# Antibody design against Helicobacter pylori FliW 2

The target is FliW 2, a flagellar assembly factor from Helicobacter pylori. Its site combines a lysine-bearing strand, the acidic loop that follows, and nearby hydrophobic patches, one on a short helix.

Target sequence: MLFDVKAPILGFETIHKMHLQKVDEIFLRLNSAEDNSVVSFTLVNPFALRKYEFEVPTPLKILLELEGAKSVLIANIMVVQTPIELSTVNYLAPLIFNLDKQLMGQVVLDSNKYPHYHLRENILSHTHE

Starting antibody Fv: VH: EVQLLESGGGLVQPGGSLRLSCAASGFTLSNADMSWVRQAPGKGLEWVSSIFSLDGSTYYADSVKGRFTISRDNSKNTLYLQMNSLRAEDTAVYYCARIDLFYYPGSKPENVWGQGTTVTVSS VL: QAVLTQPASLSASPGASASLTCTLRSGISVLLKSIYWYQQKPGSPPQYLLRYMYNGSKQQGSGVPSRFSGSKDASANAGILLISGLQSEDEADYYCMIEHDRDYVFGGGTKLTVL

Computed backbone of the complex, before any changes:
């Protein structure tokens, strides 16, 4: 599914269109849809891995047209390691996808407001909670 | 209230073709992850094919790749399985199932099965 | 090696508990898979019981009693269906399922006998 990037991924601000693909129940792949870019991200469903919640800032709610949206997906960037159990997840910068409007963006969460979320948490650190 | 009703089963000779239908009610089919699962007489469950709501992508078990095609008609809210080049080992009860994989807060994933339709492949 | 392995049969007494295992093959971590469980009685379609990823991410099927529960044994690389307070109506075939590389894979099933 193709998405317009309304709030850029930090460090990748030149990418304005991305293709989201399901890999399985937990993992997704996000690829640049720009002809001159080969950027690829492995994403994870955070709700399969831990208790996870946050408030979306009002400017981003407006950019992504989230009010009244019926289909919203949240996924987090993962740094893939071998074996996969060593992989880490960024819980301070979730990606938000409005599936109805095909709009996406990155939220950068305030670590002071969310002291239990970190930039690099092991993928399995919460699976026994 | 969510219901699935399979039809189109029957007796067919090896090398023949058959199309199974699954009428869905109580939900919009294009919003659901839909699957066909079969069970040979006296055997366990075997996944056949799926179509996923996120991107409309289709997947098949190795045993049916190139012979079976999953599809849907959203105007009729109906799922199909086109079965070609049928073999004796395709003899089974075929179930239509909604098995939603993606779960997150506020979602209501479903896991609902039909009653099945019987396909017999015999000379 | 089969992707999912279930024991062919299990027996338990009424009122006792049964622990049904679903072992994933080497190379697929149980900790990164939702384990789906189904009950099937003779002549009937499978009935969804529950899925389990971890305690905070589980879904009980509609109308499924709370005496059916899921867990995982990481050391055995296995999903577990626990049925407590066994009743004669729990006698059935039980299947586990995972989604792996967009393929669904079922275990071979366990016939539970309540004697």
């Amino acid at each position: 599914m193709l998405f317009d990037v309304k709030a850029p991924i930090l460090g990748f601000e030149t990418i304005h269109k991305m293709h989201l693909q399901k890999v399985d129940e937990i993992f997704l792949r996000l690829n640049s849809a720009e002809d001159n870019s080969v950027v690829s991200f492995t994403l994870v469903n955070p709700f399969a891995l831990r208790k996870y919640e946050f408030e979306v800032p009002t400017p981003l709610k407006i950019l992504l047209e989230l009010e009244g949206a019926k289909s919203v997906l949240i996924a987090n960037i993962m740094v893939v390691q071998t074996p996969i159990e060593l992989s880490t997840v960024n819980y301070l910068a979730p990606l938000i996808f409005n599936l109805d409007k095909q709009l996406m963006g990155q939220v950068v969460l305030d670590s002071n407001k969310y002291p239990h979320y970190h930039l690099r948490e092991n993928i399995l650190s919460h699976t026994h909670e | 209230e969510v219901q699935l009703l399979e039809s189109g089963g029957g007796l067919v000779q090896p090398g023949g073709s058959l199309r199974l239908s699954c009428a869905a009610s109580g939900f919009t089919l294009s919003n659901a992850d839909m699957s066909w699962v079969r069970q040979a007489p006296g055997k366990g469950l075997e996944w056949v094919s799926s179509i996923f709501s996120l991107d409309g992508s289709t997947y098949y078990a190795d045993s049916v790749k190139g012979r079976f095609t999953i599809s849907r008609d959203n105007s009729k809210n109906t799922l199909y399985l086109q079965m070609n080049s049928l073999r004796a080992e395709d003899t089974a009860v075929y179930y239509c199932a909604r098995i939603d994989l993606f779960y997150y807060p506020g979602s209501k994933p479903e896991n609902v099965w039909g009653q099945g339709t019987t396909v017999t492949v015999s000379s | 090696q089969a992707v999912l392995t279930q024991p062919a049969s299990l027996s338990a007494s009424p009122g006792a508990s049964a622990s049904l295992t679903c072992t994933l093959r080497s190379g697929i971590s149980v900790l990164l898979k939702s384990i789906y469980w189904y009950q099937q009685k003779p002549g009937s379609p499978p009935q969804y019981l529950l899925r389990y990823m971890y305690n905070g991410s589980k879904q009980q099927g509609s109308g499924v009693p709370s005496r059916f529960s899921g867990s995982k044994d990481a050391s055995a690389n296995a999903g577990i269906l626990l049925i407590s307070g066994l009743q004669s109506e729990d006698e059935a075939d039980y299947y586990c399922m995972i989604e792996h590389d967009r393929d669904y894979v079922f275990g071979g099933g366990t016939k539970l006998t309540v004697l």

All structures and binding effects described here are computed, not measured in a laboratory. Numbering is sequential along each chain. Binder residues carry VH or VL, and residues without a chain label belong to the target. Each design is made from, and compared with, the best so far, called the working design.

## The acidic loop and its surroundings

Design 1, VH F102→R + VL E99→F, comes out level with the start in the prediction. In CDR-H3, arginine trades packing on K22 and L28 for L73 and a hydrogen bond to the I74 backbone. In CDR-L3, phenylalanine removes a negative charge near D24 but loses a bond to the E25 backbone. The pose shifts, and neither edit is kept.

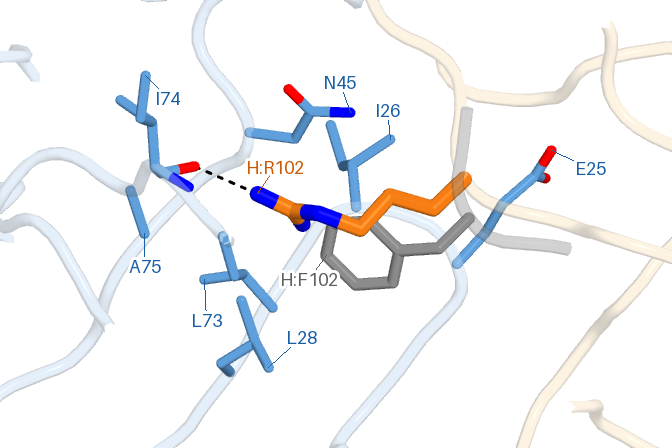
VH F102→R near N45, L73 and I74, with the old side chain gray, the new one orange and target residues blue. These views use one predicted model apiece and draw its polar contacts as dashes; the discussion ignores those that don't recur across predictions.

Design 2, VL K33→F + VL E99→S, leaves predicted binding about the same and is set aside. CDR-L1 loses its salt bridge to D24, while serine only grazes D24 and E25. Relief from charge repulsion may offset the lost contacts.

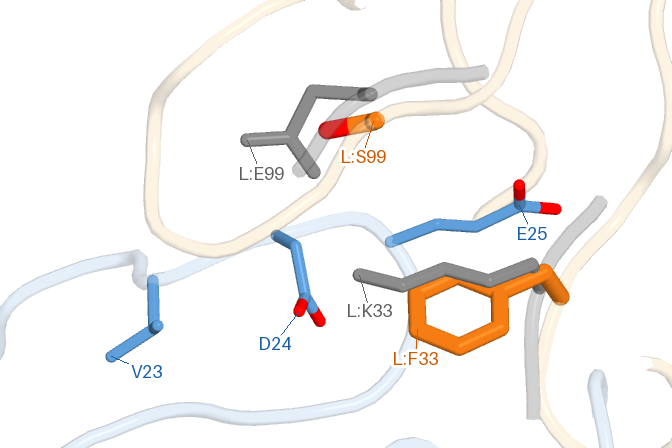
VL K33→F + VL E99→S beside V23, D24 and E25.

## CDR-L2 and the helix flank

Design 3, VL N55→D, probably comes out behind in the prediction, so the start remains the working design. Both side chains only brush E129. Placing an acid near another acid could be unfavorable, but so faint a contact explains little.

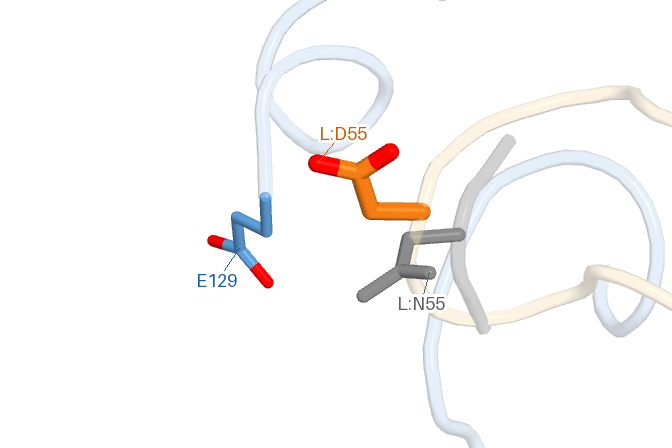
VL N55→D beside E129.

Design 4, VL K33→Q + VL Y54→D, is predicted to diminish binding greatly and is dropped. No reliable pose emerges. The edits remove the lysine that pairs with D24 and a tyrosine that lies against A48, L49, R50 and T127 while bonding to the R50 and K51 backbones. A short, charged aspartate seems a poor substitute, though either edit could contribute.

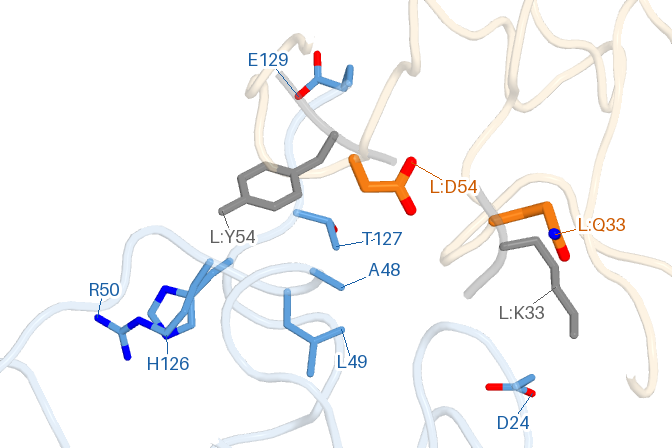
VL K33→Q + VL Y54→D with D24, A48, L49, R50 and T127.

## The K22 strand and adjoining loop

Design 5, VH F52→W + VL N55→D, is predicted to boost binding and becomes the working design. In CDR-H2, phenylalanine hardly reaches K22, whereas the larger indole covers K22, V23 and D24. VL D55 still only brushes E129. Since that edit alone is probably unfavorable, the tryptophan is the likely source of the gain.

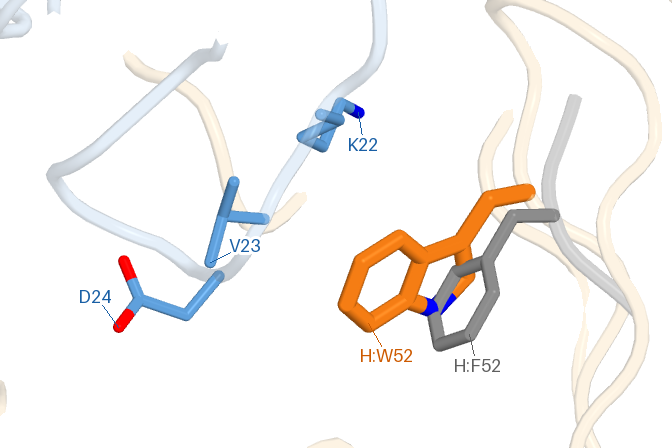
VH F52→W against K22, V23 and D24.

Design 6, VH W52→R + VL S34→Q, falls far behind in the prediction and is discarded. Its placement is uncertain, so only the old contacts offer clues. Arginine would put positive charge where the indole meets K22, and glutamine may be too long to reproduce serine's hydrogen bonding with E25.

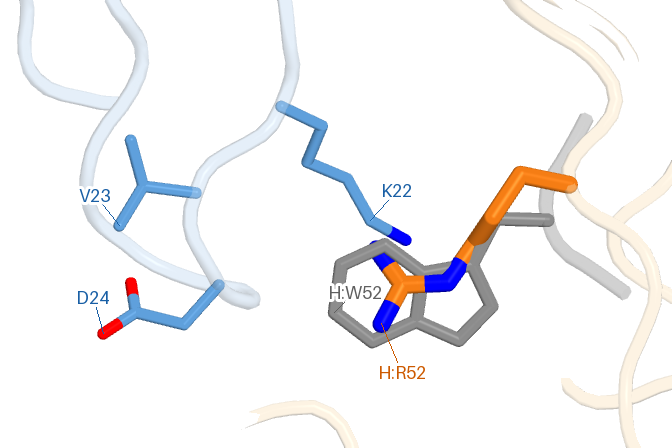
VH W52→R with K22, V23 and D24.

Design 7, VH L54→W + VH F102→Y, makes no clear difference to predicted binding and is not retained. The CDR-H2 tryptophan exchanges M1 and L99 for L28 and L73. Tyrosine keeps L28 and N45 and reaches L73, but leaves K22 and E25. The larger side chains seem to relocate packing without improving it.

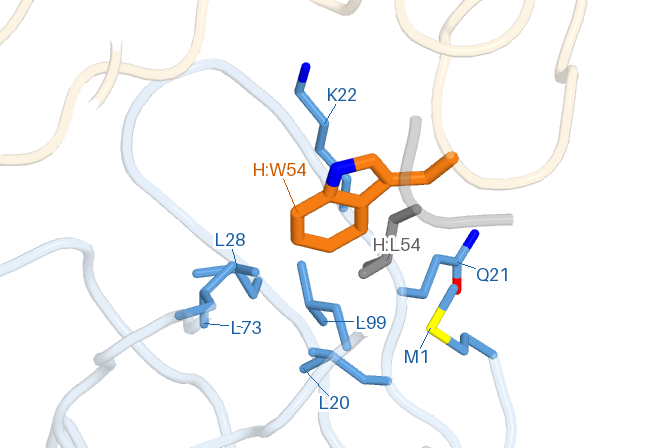
VH L54→W among M1, L20, K22, L28, L73 and L99.

Design 8, VH W52→R + VH F102→R, is predicted to diminish binding sharply and is rejected. The complex cannot be modelled with confidence. Both aromatic rings that rest on K22 become cations, plausibly replacing packing with repulsion. This design shares VH W52→R with design 6, although neither isolates it.

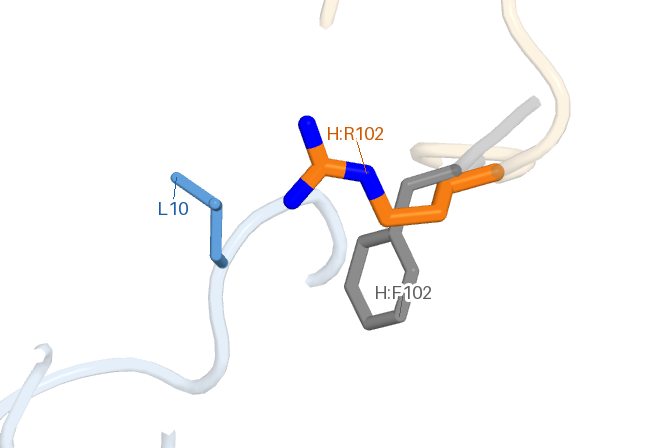
VH F102→R near L10, with the old binder laid onto the new pose.

Design 9, VL E99→N + VL D101→S, comes out ahead in the prediction, and both edits carry forward. Asparagine keeps the D24 packing and the bond to the E25 backbone without bringing negative charge to these acids. Serine lightly touches V23, where aspartate had no steady contact, and VL K33 regains its D24 salt bridge. Reduced repulsion is a plausible reason, though the edits are not separated. Designs 1 and 2 also remove the glutamate, but give up its hydrogen bond.

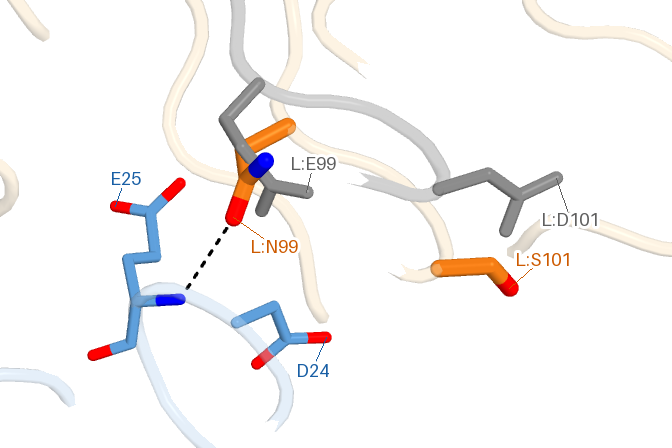
VL E99→N + VL D101→S beside D24 and E25.

## The hydrophobic patches around I26 and F47

Design 10, VL L32→M + VL M53→F, roughly ties with the working design in the prediction and is not adopted. Methionine keeps I84, I123 and L124 and adds F27 and E85, while phenylalanine extends from I26 to L49. VL Y54 loses its bond to the R50 backbone, which may cancel the added packing.

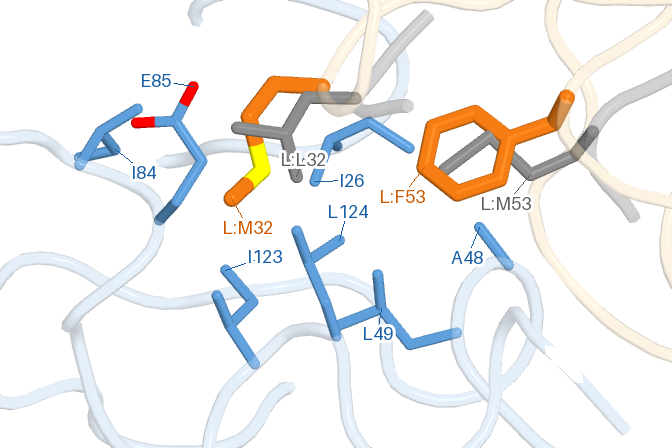
VL L32→M + VL M53→F among I26, L49, I84, I123 and L124.

Design 11, VH W52→Q + VL M53→W, is predicted to diminish binding and is dropped. Glutamine loses V23 and scarcely meets K22. The new VL tryptophan keeps I26, adds A48 and L49, and bonds to the A48 backbone. Those additions apparently cannot make up for the missing VH indole, though they may carry a cost of their own.

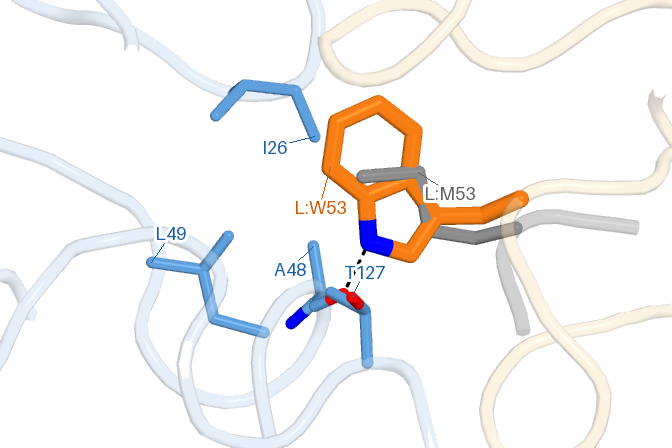
VL M53→W beside I26, A48 and L49.

Design 12, VL L32→F + VL S57→F, comes out behind in the prediction, and neither edit stays. VL F32 adds I26 and L49, and VL F57 in CDR-L2 adds F47 to its A48 contact. Meanwhile, D24 loses its salt bridge with VL K33 and its packing with VL N99. Extra bulk here may disturb the fit at the acidic loop.

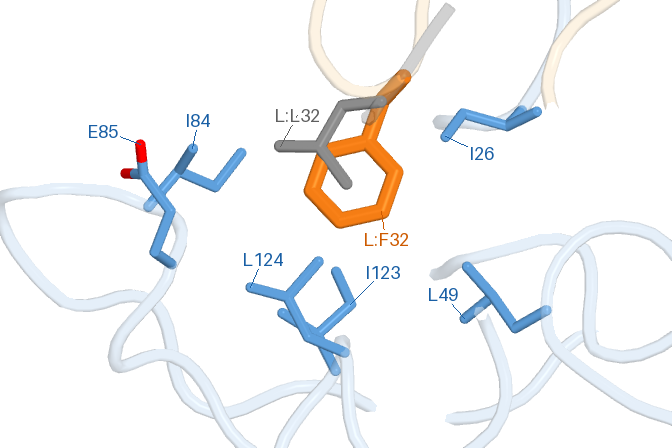
VL L32→F among I26, L49, I84, I123 and L124.

Design 13, VH L54→W + VH Y104→W, has little predicted effect, so the working design stands. VH W54 swaps L99 for L20. In CDR-H3, VH W104 spreads from F47 to N45, L73 and I74 and bonds to the I74 backbone. Losing the salt bridge from VH D33 to K22, and the contact of VH W52 with V23, may balance these gains.

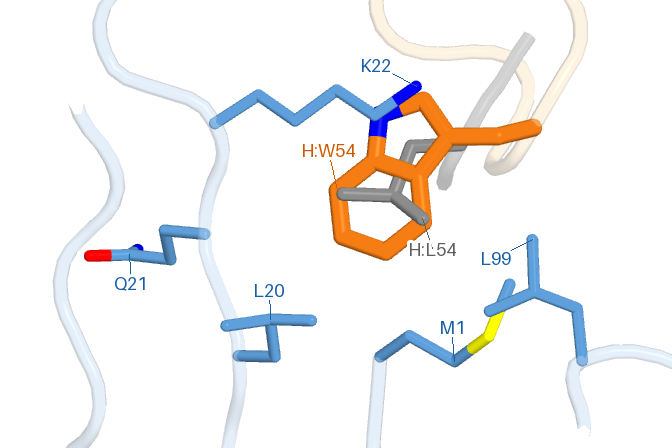
VH L54→W beside M1, L20, Q21, K22 and L99.

## The rim and the charged center

Design 14, VL Y104→Q, is predicted to boost binding and becomes the working design. Neither residue at this CDR-L3 position makes steady contact with the target. Elsewhere, VH S53 gains a hydrogen bond to K22 and VL L32 reaches I26, while VL S34 trades its E25 hydrogen bond for packing and VL N99 leaves D24. The effect is presumably indirect, and the contacts do not clearly explain it.

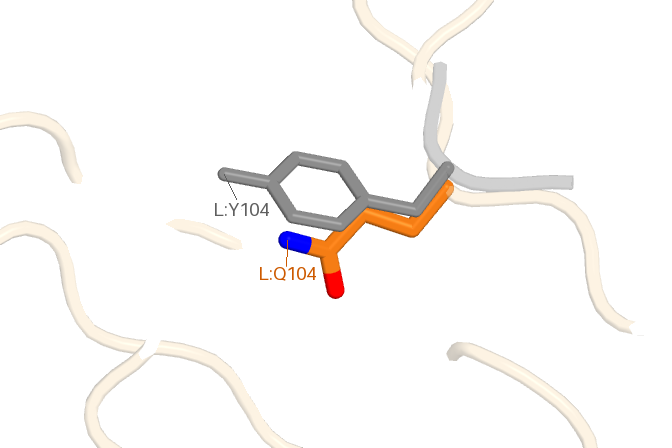
VL Y104→Q, with no target residue close enough to be drawn.

Design 15, VL Y54→W, lands behind in the prediction and is not kept. Tryptophan still lies against L49, R50 and T127, but bonds to the A48 backbone instead of those of R50 and K51. This single edit suggests that tyrosine's ring and hydroxyl suit the local backbone better than a larger aromatic does.

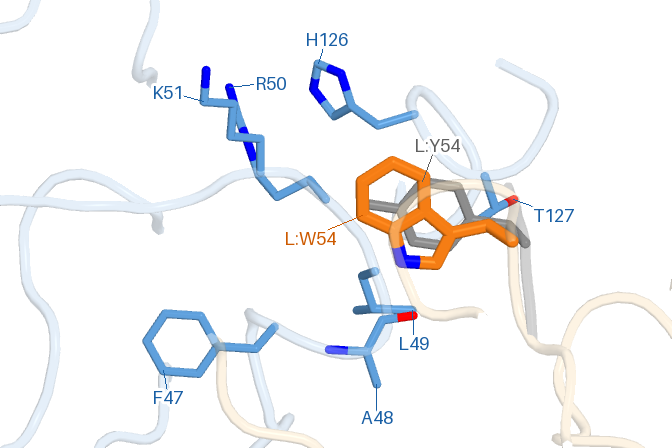
VL Y54→W among A48, L49, R50, K51 and T127.

Design 16, VH D55→F + VH P105→Y, is predicted to diminish binding severely and is discarded. It yields no dependable pose. Before the edits, the CDR-H2 aspartate rests on M1 and the CDR-H3 proline on F47. Large rings may not fit these places, and removing proline may loosen the loop, but the causes cannot be separated.

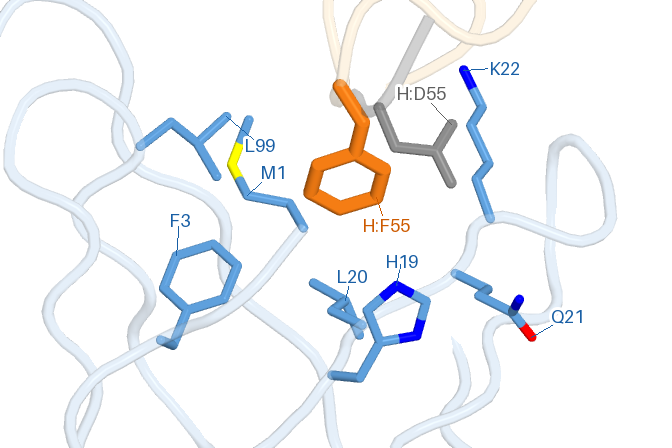
VH D55→F with M1, F3, H19 and L20.

Design 17, VH L101→K + VL Y54→M, comes out far behind in the prediction and is rejected. The new contacts are too uncertain to read. The CDR-H3 leucine normally fits against K22 and E25, where lysine could be repelled by the former despite the nearby acid. Methionine lacks the ring and hydroxyl that tyrosine offers near R50 and K51.

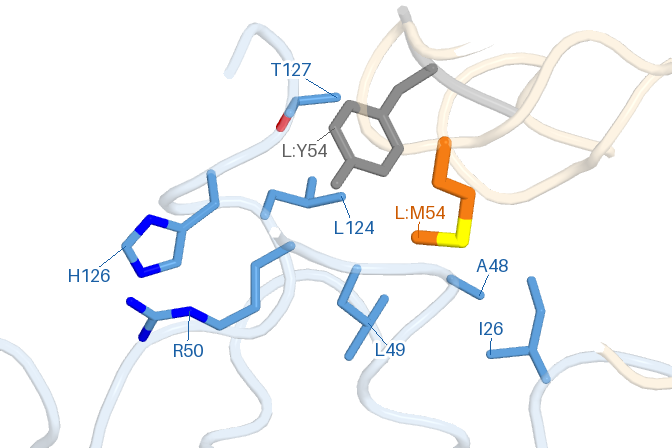
VL Y54→M with A48, L49, R50 and T127.

Design 18, VL K33→D + VL S34→V, leaves predicted binding essentially unchanged and is not adopted. VL K33 only skims D24 by this stage, and its replacement only skims I26. Valine sits against E25 as serine does. With neither original residue making a polar bond to the target in the working design, there seems little to lose.

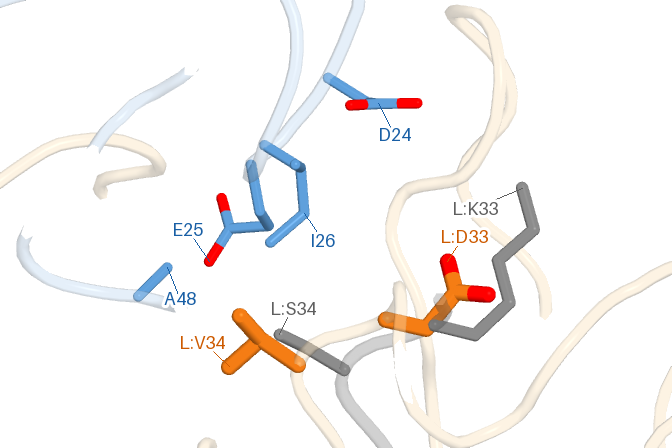
VL K33→D + VL S34→V beside D24, E25 and I26.

Design 19, VH L54→Y + VL N99→K, is predicted to diminish binding greatly and is dropped. No trustworthy pose is found. The leucine had nestled among M1, L20, Q21, K22 and L99, and the asparagine had hydrogen-bonded to E25. Since tryptophan is tolerated at VH 54 in other pairs, suspicion leans toward lysine, which may be too long despite its complementary charge. Neither edit is tested alone.

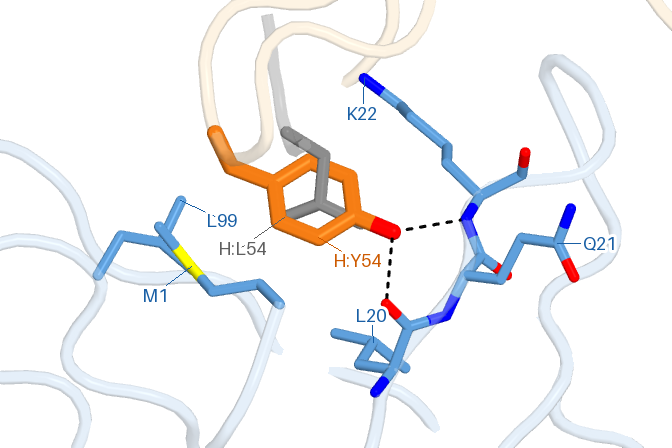
VH L54→Y with M1, L20, Q21, K22 and L99.

## The whole interface

Design 14 is the overall best and comes out far ahead of the start in the prediction, with a confidently modelled interface. It carries VH F52→W + VL N55→D + VL E99→N + VL D101→S + VL Y104→Q.

Final sequence: VH: EVQLLESGGGLVQPGGSLRLSCAASGFTLSNADMSWVRQAPGKGLEWVSSIWSLDGSTYYADSVKGRFTISRDNSKNTLYLQMNSLRAEDTAVYYCARIDLFYYPGSKPENVWGQGTTVTVSS VL: QAVLTQPASLSASPGASASLTCTLRSGISVLLKSIYWYQQKPGSPPQYLLRYMYDGSKQQGSGVPSRFSGSKDASANAGILLISGLQSEDEADYYCMINHSRDQVFGGGTKLTVL

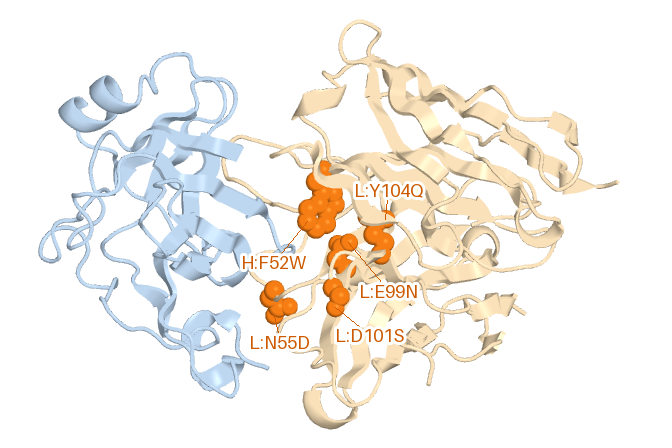
The final complex, with the target pale blue, the binder pale orange and side chains that differ from the start as orange spheres.

The predictions favor a binder that encloses K22 and E25. Around K22, that means a broad aromatic at VH 52, hydrophobic packing from VH L54, VH L101 and VH F102, a salt bridge from VH D33 and a hydrogen bond from VH S53. At E25 they favor neutral hydrogen-bonding partners, VL Y36 and VL N99, with a less acidic CDR-L3. Glutamine is preferred to tyrosine at VL 104, for unclear reasons.

On the flanks, the favored arrangement keeps tyrosine at VL 54 for the R50 and K51 backbones. VH Y103, VH Y104 and VH P105 gather on F47, while the medium-sized hydrophobic residues VL L31, VL L32 and VL M53 cover L124 and I26 between them.

The predictions argue against replacing VH W52 or VL Y54. On the evidence of paired edits, they also discourage long cations at VH 52, VH 101 or VL 99, and bulky rings at VH 55 and VH 105 together. Larger side chains on the flanks often add contacts, but none of those tried is predicted to boost binding.